Nanobody design against an Spx/MgsR family regulator

The target is an Spx/MgsR family RNA polymerase-binding regulatory protein from a Myxococcales bacterium.

Target sequence: MKVYYYPKCGTCRKLLKWLENEGVEASVVDIVESPPSRVELESLVERSGLPLSKWFNTSGLSYRNGGFSERLKTMTRNEALDALAADGKLIKRPIVVYGDKVWVGLTELPL

Starting nanobody, numbered sequentially like the target: QVQLQESGGGLVQAGGSLRLSCAASGTTFSLYSMGWYRQAPGKERELVAGISSGGSTNYADSVKSRFTISRDNAKNTVYLQMNSLKPEDTAVYYCAAYSYDNVGKEYWGQGTQVTVSS

Backbone model:
């Protein structure tokens, strides 16, 4: 199991505590320091079953300061993937990768 | 531009089943991510189930073992099979489509009422 997280994210801290309480071992990655590559991001989005628009961290400063609520209305898929890959603060978290499953933004996993 | 039309809602007794359909027109459906959302009175709209263009699925915990999302690209239709219905499933159910090419473009149906009586 691999978890992309952000240390200052409350949802991320709740998930990591839940994993600890459940005895689930995971490799953790700081999503800002080591964001998924553009190619990996596209794969993760598909495997999550969620649309690309739901992968944006709408509560974050990078989202607000970058004006993404307006910009997304005209962004192409390639532009959006490039933006997410260029700034891990834009990416919704936590991201959990477990086998073929990808979960986003949960405090507990449906194991 | 995409138009979505939900159908299959209605009144059903607890323990019963319904199948919702959402017909899409006006674009290349096979490239779209699709979803079912619901909104109960006094609550926020919540994701029930999603399906990617490649067929990957996602479910809310409250419905995972009872509901199944599927798509038929030949008919431009997404389905929600709802089994073992509970009164708590009572809501307006909305179909959503997410543009593949323009990330911020979302399309919504008018909604279909599902009422589960005890």
């Amino acid at each position: 199991m691999k978890v992309y997280y952000y240390p200052k994210c409350g949802t991320c801290r709740k998930l990591l505590k839940w994993l600890e309480n459940e005895g689930v071992e995971a490799s953790v990655v700081d999503i800002v320091e080591s964001p998924p590559s553009r190619v990996e991001l596209e794969s993760l989005v598909e495997r999550s079953g969620l649309p690309l628009s739901k992968w944006f961290n709408t509560s974050g400063l990078s989202y607000r300061n970058g004006g993404f609520s307006e910009r997304l209305k005209t962004m192409t898929r390639n532009e959006a993937l490039d933006a997410l890959a260029a700034d891990g603060k834009l990416i919704k978290r936590p991201i959990v990768v477990y086998g073929d499953k990808v979960w986003v933004g949960l405090t507990e996993l449906p194991l | 531009q995409v138009q979505l039309q939900e159908s299959g809602g209605g009144l059903v007794q607890a323990g019963g089943s319904l199948r919702l359909s959402c017909a899409a027109s006006g674009t290349t459906f096979s490239l779209y991510s699709m979803g079912w959302y619901r909104q109960a009175p006094g609550k926020e709209r919540e994701l029930v189930a999603g399906i990617s263009s490649g067929g990957s699925t996602n479910y809310a915990d409250s419905v995972k073992s009872r509901f199944t999302i599927s798509r038929d690209n030949a008919k431009n239709t997404v389905y929600l099979q709802m089994n073992s219905l509970k009164p708590e499933d009572t809501a307006v159910y909305y179909c959503a489509a997410y543009s593949y090419d323009n990330v911020g473009k979302e399309y919504w149906g008018q909604g279909t009422q599902v009422t589960v009586s005890s």

All structures and binding outcomes here are computed predictions, and none has been measured.

1. True or false: compared with the starting binder, S52N/E106N barely changes predicted binding. Result: False; it deteriorates sharply. Binder S52 in CDR2 hydrogen-bonds to target E46, while binder E106 in CDR3 only grazes target S53 and K54. The variant cannot be placed reliably. Asparagine may be too long for serine's bond, but neither swap is isolated. The starting design remains the current lead.

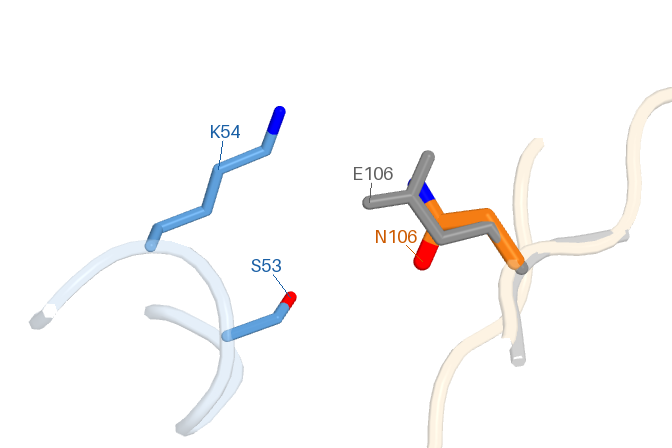
E106N near target S53 and K54, overlaid on the earlier pose, with the old side chain gray, the new orange and target residues blue. Dashes in these pictures mark polar contacts in a single prediction; some don't hold up in repeat predictions, and the text doesn't count them.

2. Does N58Y/Y100F/V103I make the predicted association less stable? Result: No, it becomes much more stable. In CDR2, binder Y58 trades asparagine's hydrogen bond to the target S48 backbone for packing against L50 as well as G49. In CDR3, binder F100 still rests on target R77. Binder I103 keeps valine's contacts with target L52, S53, R77 and A80 and its backbone bond to M75, and now also packs against L72 and M75. Elsewhere, binder Y37 meets target K54 and binder D61 reaches target L106 and T107, while binder S33 leaves target P51. Fuller nonpolar packing plausibly explains the gain, and all three swaps enter the current lead.

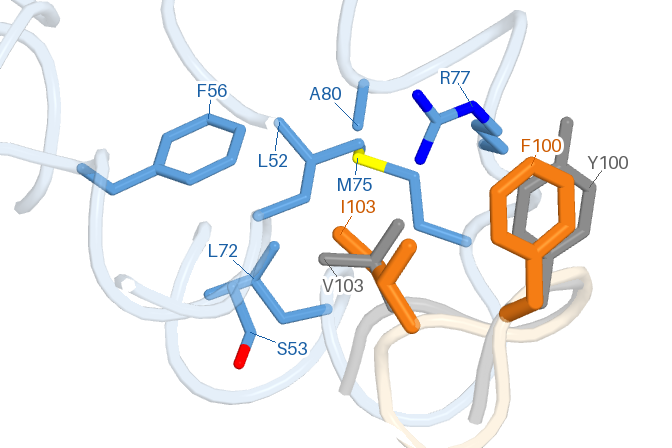
V103I and Y100F with target L52, L72, M75 and R77.

3. How is predicted binding affected by G50E/Y58N/I103M? Result: Very negatively, with no dependable pose. Glutamate adds bulk and charge where binder G50 in CDR2 skims target G49. The other swaps remove the ring at binder 58 and the branched side chain at 103, so crowding and poorer packing could both contribute.

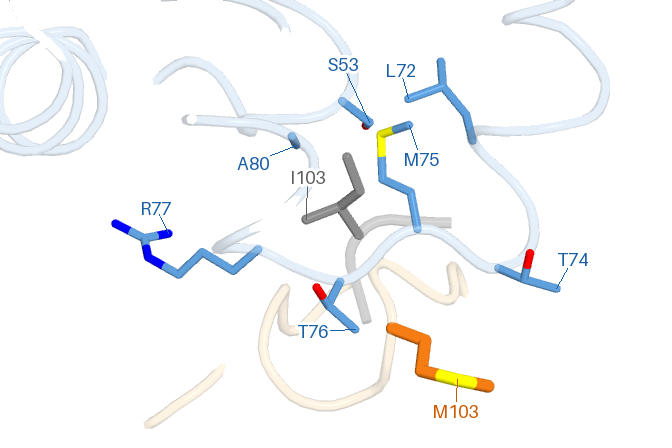
I103M near target L72, M75 and A80, overlaid on the earlier pose.

4. Does S56R/Y58N leave predicted binding better or worse than the current lead's? Result: Far worse, and the placement is uncertain. Binder S56 in CDR2 bonds to the target E46 backbone and lies against R47, where another arginine might be repelled. The packing of binder Y58 is also given up.

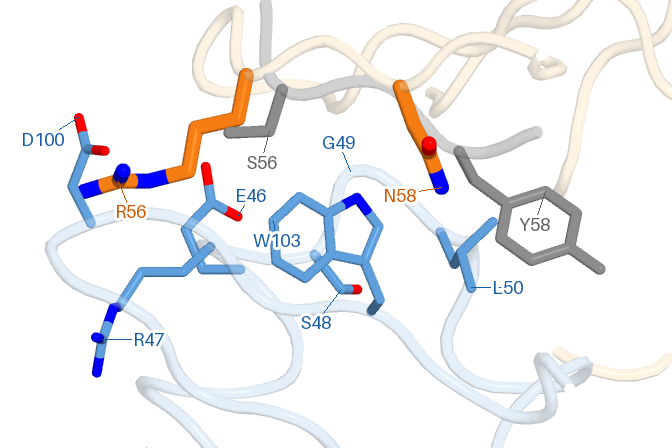
S56R and Y58N with target E46, R47, G49 and L50.

5. What is the likely effect of S33T/S53K/D101E? Result: Likely a gain in binding. In CDR1, binder T33 packs against target P51, perhaps through its added methyl group. Binder K53, like the serine before it, hardly reaches target E46, and binder E101 keeps the backbone bond to target R77. Binder S52 engages target E46 more fully and binder I51 bonds to the target G49 backbone, although binder S56 loses its bond and Y37 its packing. No single swap can be credited, and all three join the current lead.

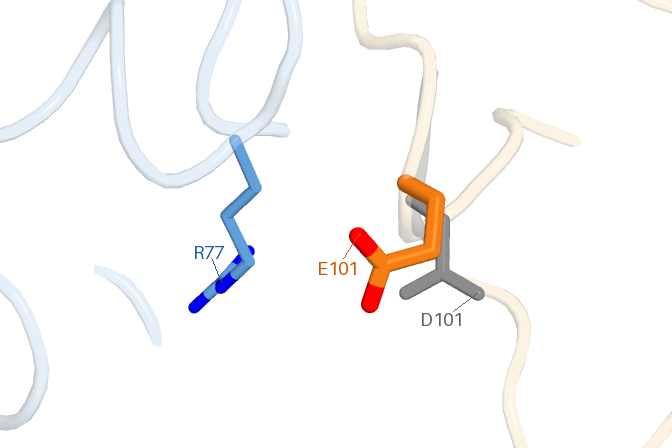
D101E beside target R77.

6. Is G50Y/G55Y/S56Y a predicted gain, a loss or neutral? Result: A large loss, with no trustworthy pose. Binder G50 sits by target G49, binder S56 touches target R47, and binder G55 has no lasting contact. Three large rings probably crowd or reshape this compact CDR2 loop.

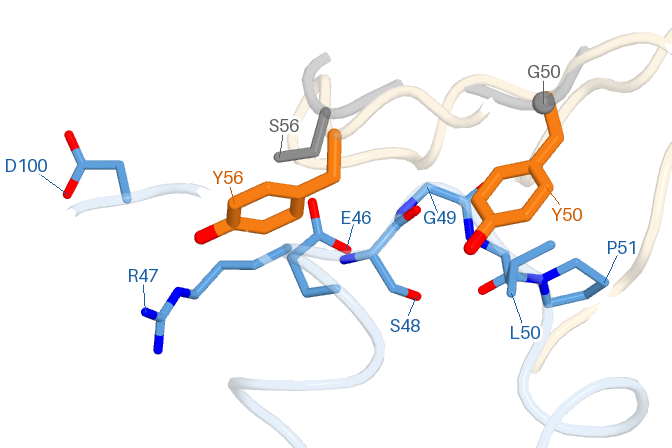
S56Y and G50Y near target E46 through P51, overlaid on the earlier pose.

7. True or false: G54P/S56D/Y58V has little effect on predicted binding. Result: False; it deteriorates greatly, and no pose is convincing. Binder G54 bonds to target E46 through its backbone, which proline would constrain and deprive of its amide hydrogen. Aspartate at binder 56 brings a like charge near E46, and valine at 58 offers less packing surface.

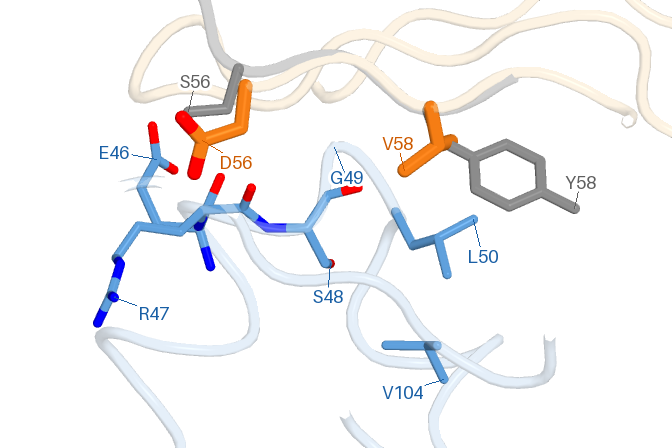
Y58V and S56D near target E46, R47, G49 and L50, overlaid on the earlier pose.

8. Does F100D/I103Y destabilize the predicted complex? Result: Yes, considerably. Binder D100 still packs against target R77 and adds a salt bridge to it. Binder Y103 reaches target F56 and keeps its backbone bond, but stops packing against M75 and R77. Binder framework residue L47 also meets target K54. The new contacts apparently cannot make up for replacing the nonpolar pair.

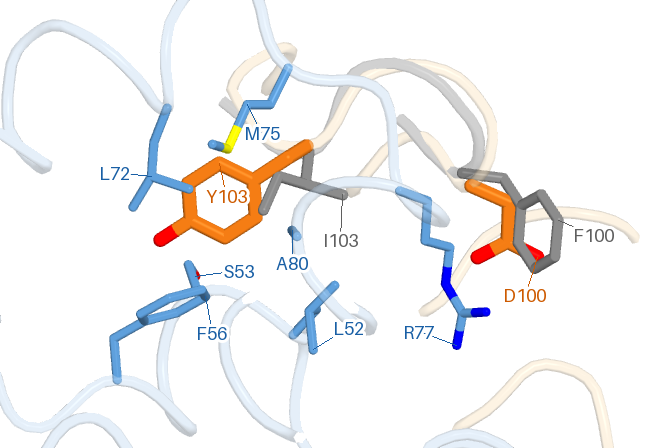
I103Y and F100D with target F56, L72, M75 and R77.

9. How does predicted binding respond to S52N/S56N/I103N? Result: Very negatively, leaving the pose unresolved. The binder serines against target E46 and R47 both grow, and a polar amide replaces binder I103 among target L52, L72 and M75. That largely nonpolar pocket probably suits asparagine poorly.

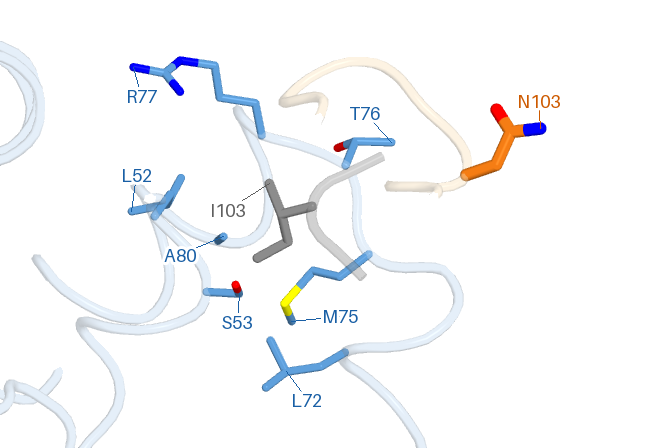
I103N near target L52, L72, M75 and A80, overlaid on the earlier pose.

10. Is Y58K/E101Y expected to bind better or worse than the current lead? Result: Much worse, with no reliable placement. Flexible, charged lysine replaces the binder ring lying on target G49 and L50. Binder E101 bonds to target R77 through its backbone, which tyrosine could in principle also do, so the lost ring is the readier explanation.

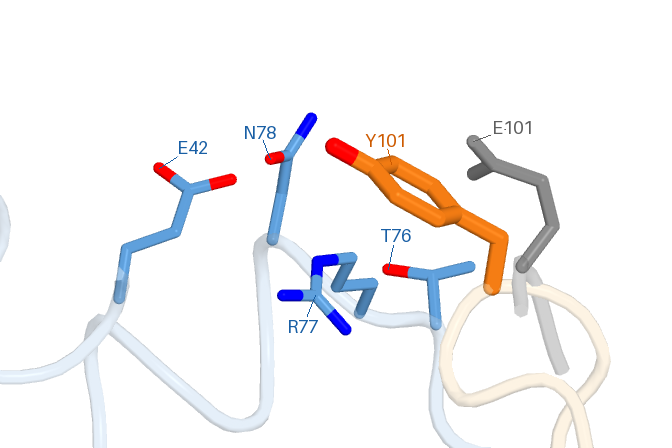
E101Y near target T76, R77 and N78, overlaid on the earlier pose.

11. What is the likely effect of G50T/T57K/Y98M? Result: Likely a large loss in binding. Binder T50 bonds to the target G49 backbone and presses against P51. Binder M98 in CDR3 touches target P51 as tyrosine did, and binder 57 stays peripheral. However, binder T33 loses target P51, and binder I51 and S52 lose bonds to the target backbone. Threonine's branch may displace its neighbors, or methionine may be a poor substitute for a ring.

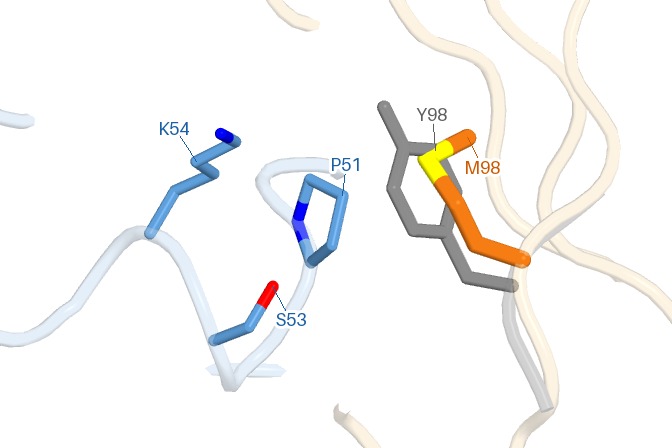
Y98M with target P51, S53 and K54.

12. Label G50S/Y98F a predicted gain, a loss or neutral. Result: Gain. Binder S50 hydrogen-bonds to the target G49 backbone, which glycine only skimmed, and binder F98 keeps a ring on target P51. Binder E106 gains a salt bridge to target K54, while binder I51 loses its backbone bond and S52 its packing against target E46. A small hydroxyl side chain and a retained ring seem to fit well together, and both pass into the current lead.

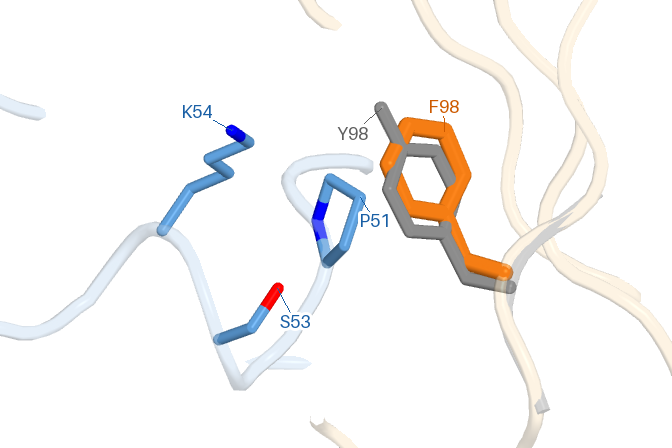
Y98F with target P51, S53 and K54.

13. True or false: S52D/N102T/I103V leaves predicted binding almost unchanged. Result: False; it deteriorates markedly, and the pose is doubtful. Aspartate puts a negative charge where binder S52 bonds to acidic target E46, making repulsion plausible. Binder N102 only brushes target M75 and T76, and valine at 103 was accommodated in the starting design.

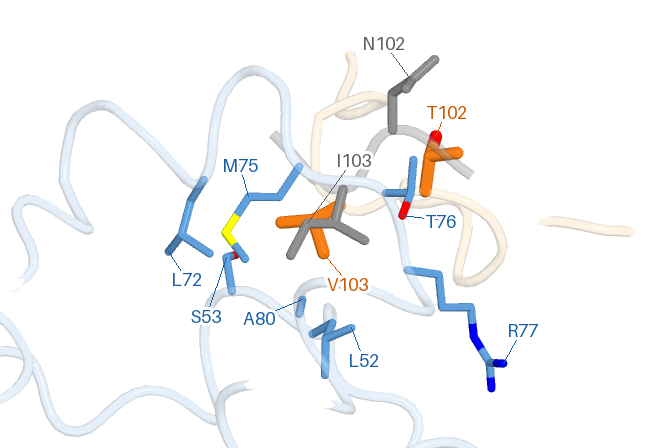
I103V and N102T with target L52, L72, M75 and T76.

14. Does Y58N/E101D/I103V make the modelled association less stable? Result: Yes, far less, with no dependable pose. All three swaps restore starting residues. The backbone bond to target R77 formed with either acid at binder 101, so reduced packing at binder 58 and 103 is the likelier cause.

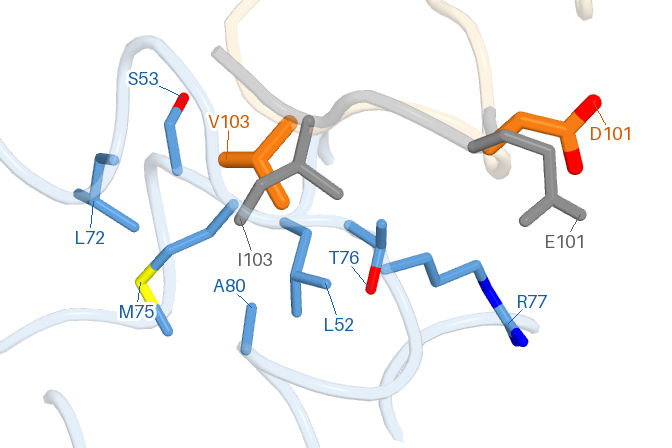
I103V and E101D with target L72, M75, R77 and A80.

15. How is predicted binding affected by S50G/S52Y/F100G? Result: Very negatively, and the binder cannot be positioned with confidence. The swaps remove the binder serines that bond to target G49 and E46, along with the ring against target R77. Tyrosine may also be too bulky at binder 52.

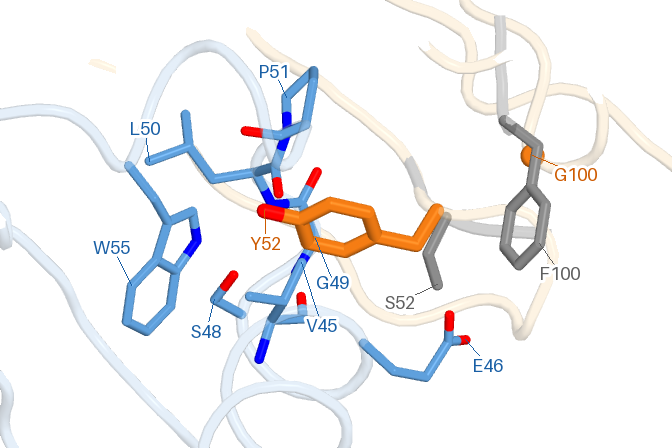
S52Y and F100G near target E46, G49 and P51, overlaid on the earlier pose.

16. Does S52G/E101P leave predicted binding better or worse? Result: Far worse, without a settled pose. Glycine lacks the hydroxyl that binder S52 offers target E46. Proline at binder 101 could disrupt the backbone pairing with target R77.

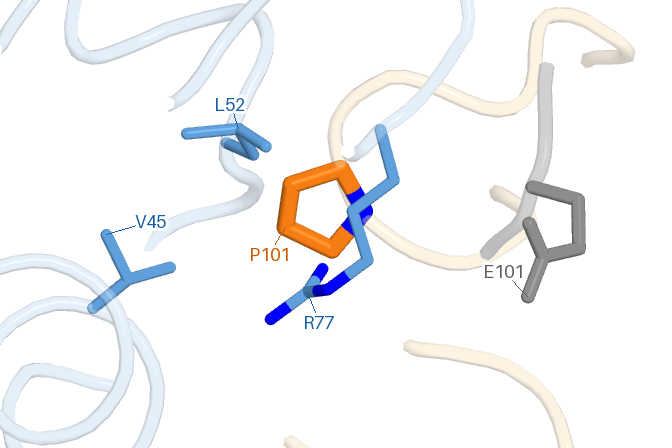
E101P near target L52 and R77, overlaid on the earlier pose.

17. What is the likely effect of L31S/N102I? Result: Likely a large loss in binding, with the placement uncertain. Binder L31 in CDR1 has no lasting target contact, and binder N102 only grazes target M75 and T76. The contacts do not explain this outcome, though altered loop shape might.

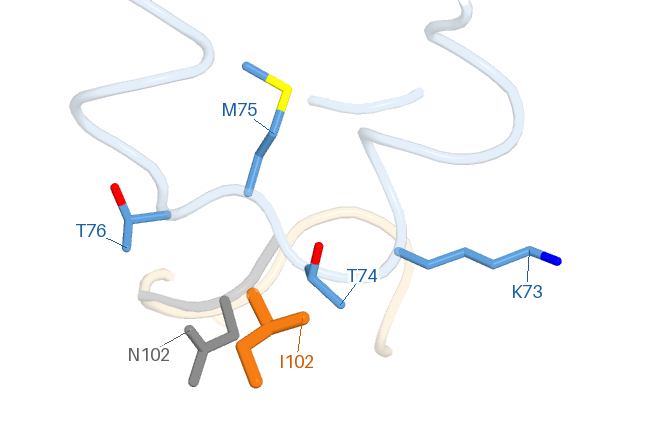
N102I with target K73, T74, M75 and T76.

18. Is I51P/S56G/E106Y a predicted gain, a loss or neutral? Result: A large loss, with no reliable pose. Binder I51 scarcely meets target G49, but proline there could distort the strand entering CDR2. The other swaps remove the binder S56 side chain beside target E46 and R47, and the charge that pairs binder E106 with target K54.

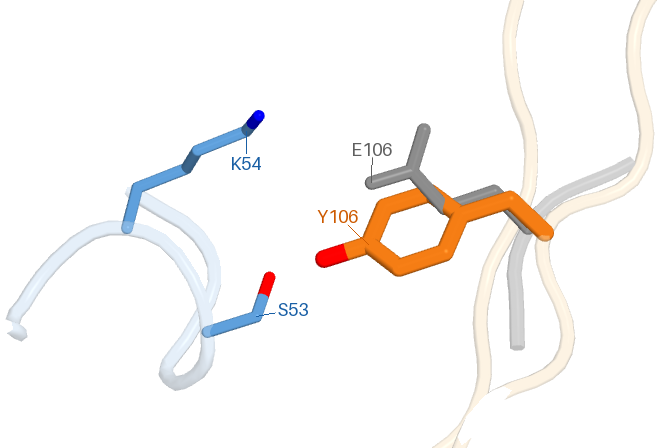
E106Y near target S53 and K54, overlaid on the earlier pose.

The best design overall is variant 12, carrying S33T/G50S/S53K/N58Y/Y98F/Y100F/D101E/V103I. Its interface is modelled confidently, and it is predicted to bind far better than the starting nanobody.

Final sequence: QVQLQESGGGLVQAGGSLRLSCAASGTTFSLYTMGWYRQAPGKERELVASISKGGSTYYADSVKSRFTISRDNAKNTVYLQMNSLKPEDTAVYYCAAFSFENIGKEYWGQGTQVTVSS

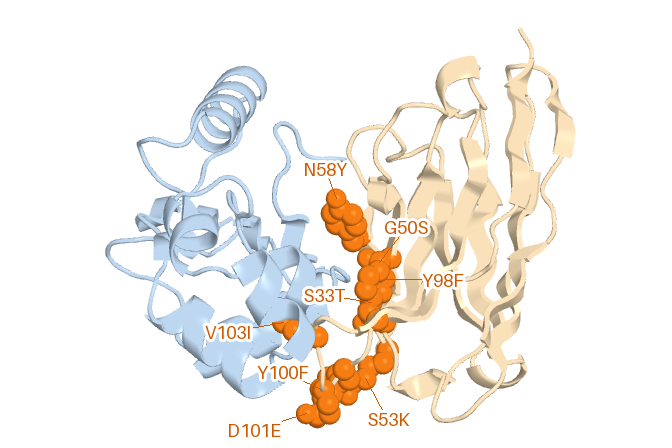
The final complex, with the target pale blue, the binder pale orange and side chains that differ from the start as orange spheres.

Because the swaps come in groups, preferences at single positions are inferences. Along target E46 through G49, the predictions favor small binder residues that form hydrogen bonds: serines at 50, 52 and 56, and glycine at 54. They favor binder rings at 58 against target G49 and L50, at 98 against P51 and at 100 against R77, with binder T33 also on P51.

In the pocket lined by target L52, L72, M75 and A80, the favored residue is a branched, nonpolar isoleucine at binder 103. The binder backbone at 101, 103 and 104 pairs with that of target R77, M75 and L72, respectively. Target K54 is met by an acid at binder 106 and by framework Y37.

The predictions discourage bulk or charge at binder 50, 52 and 56, prolines in the contacting loops, removal of the packing rings, and polar or oversized side chains at 103.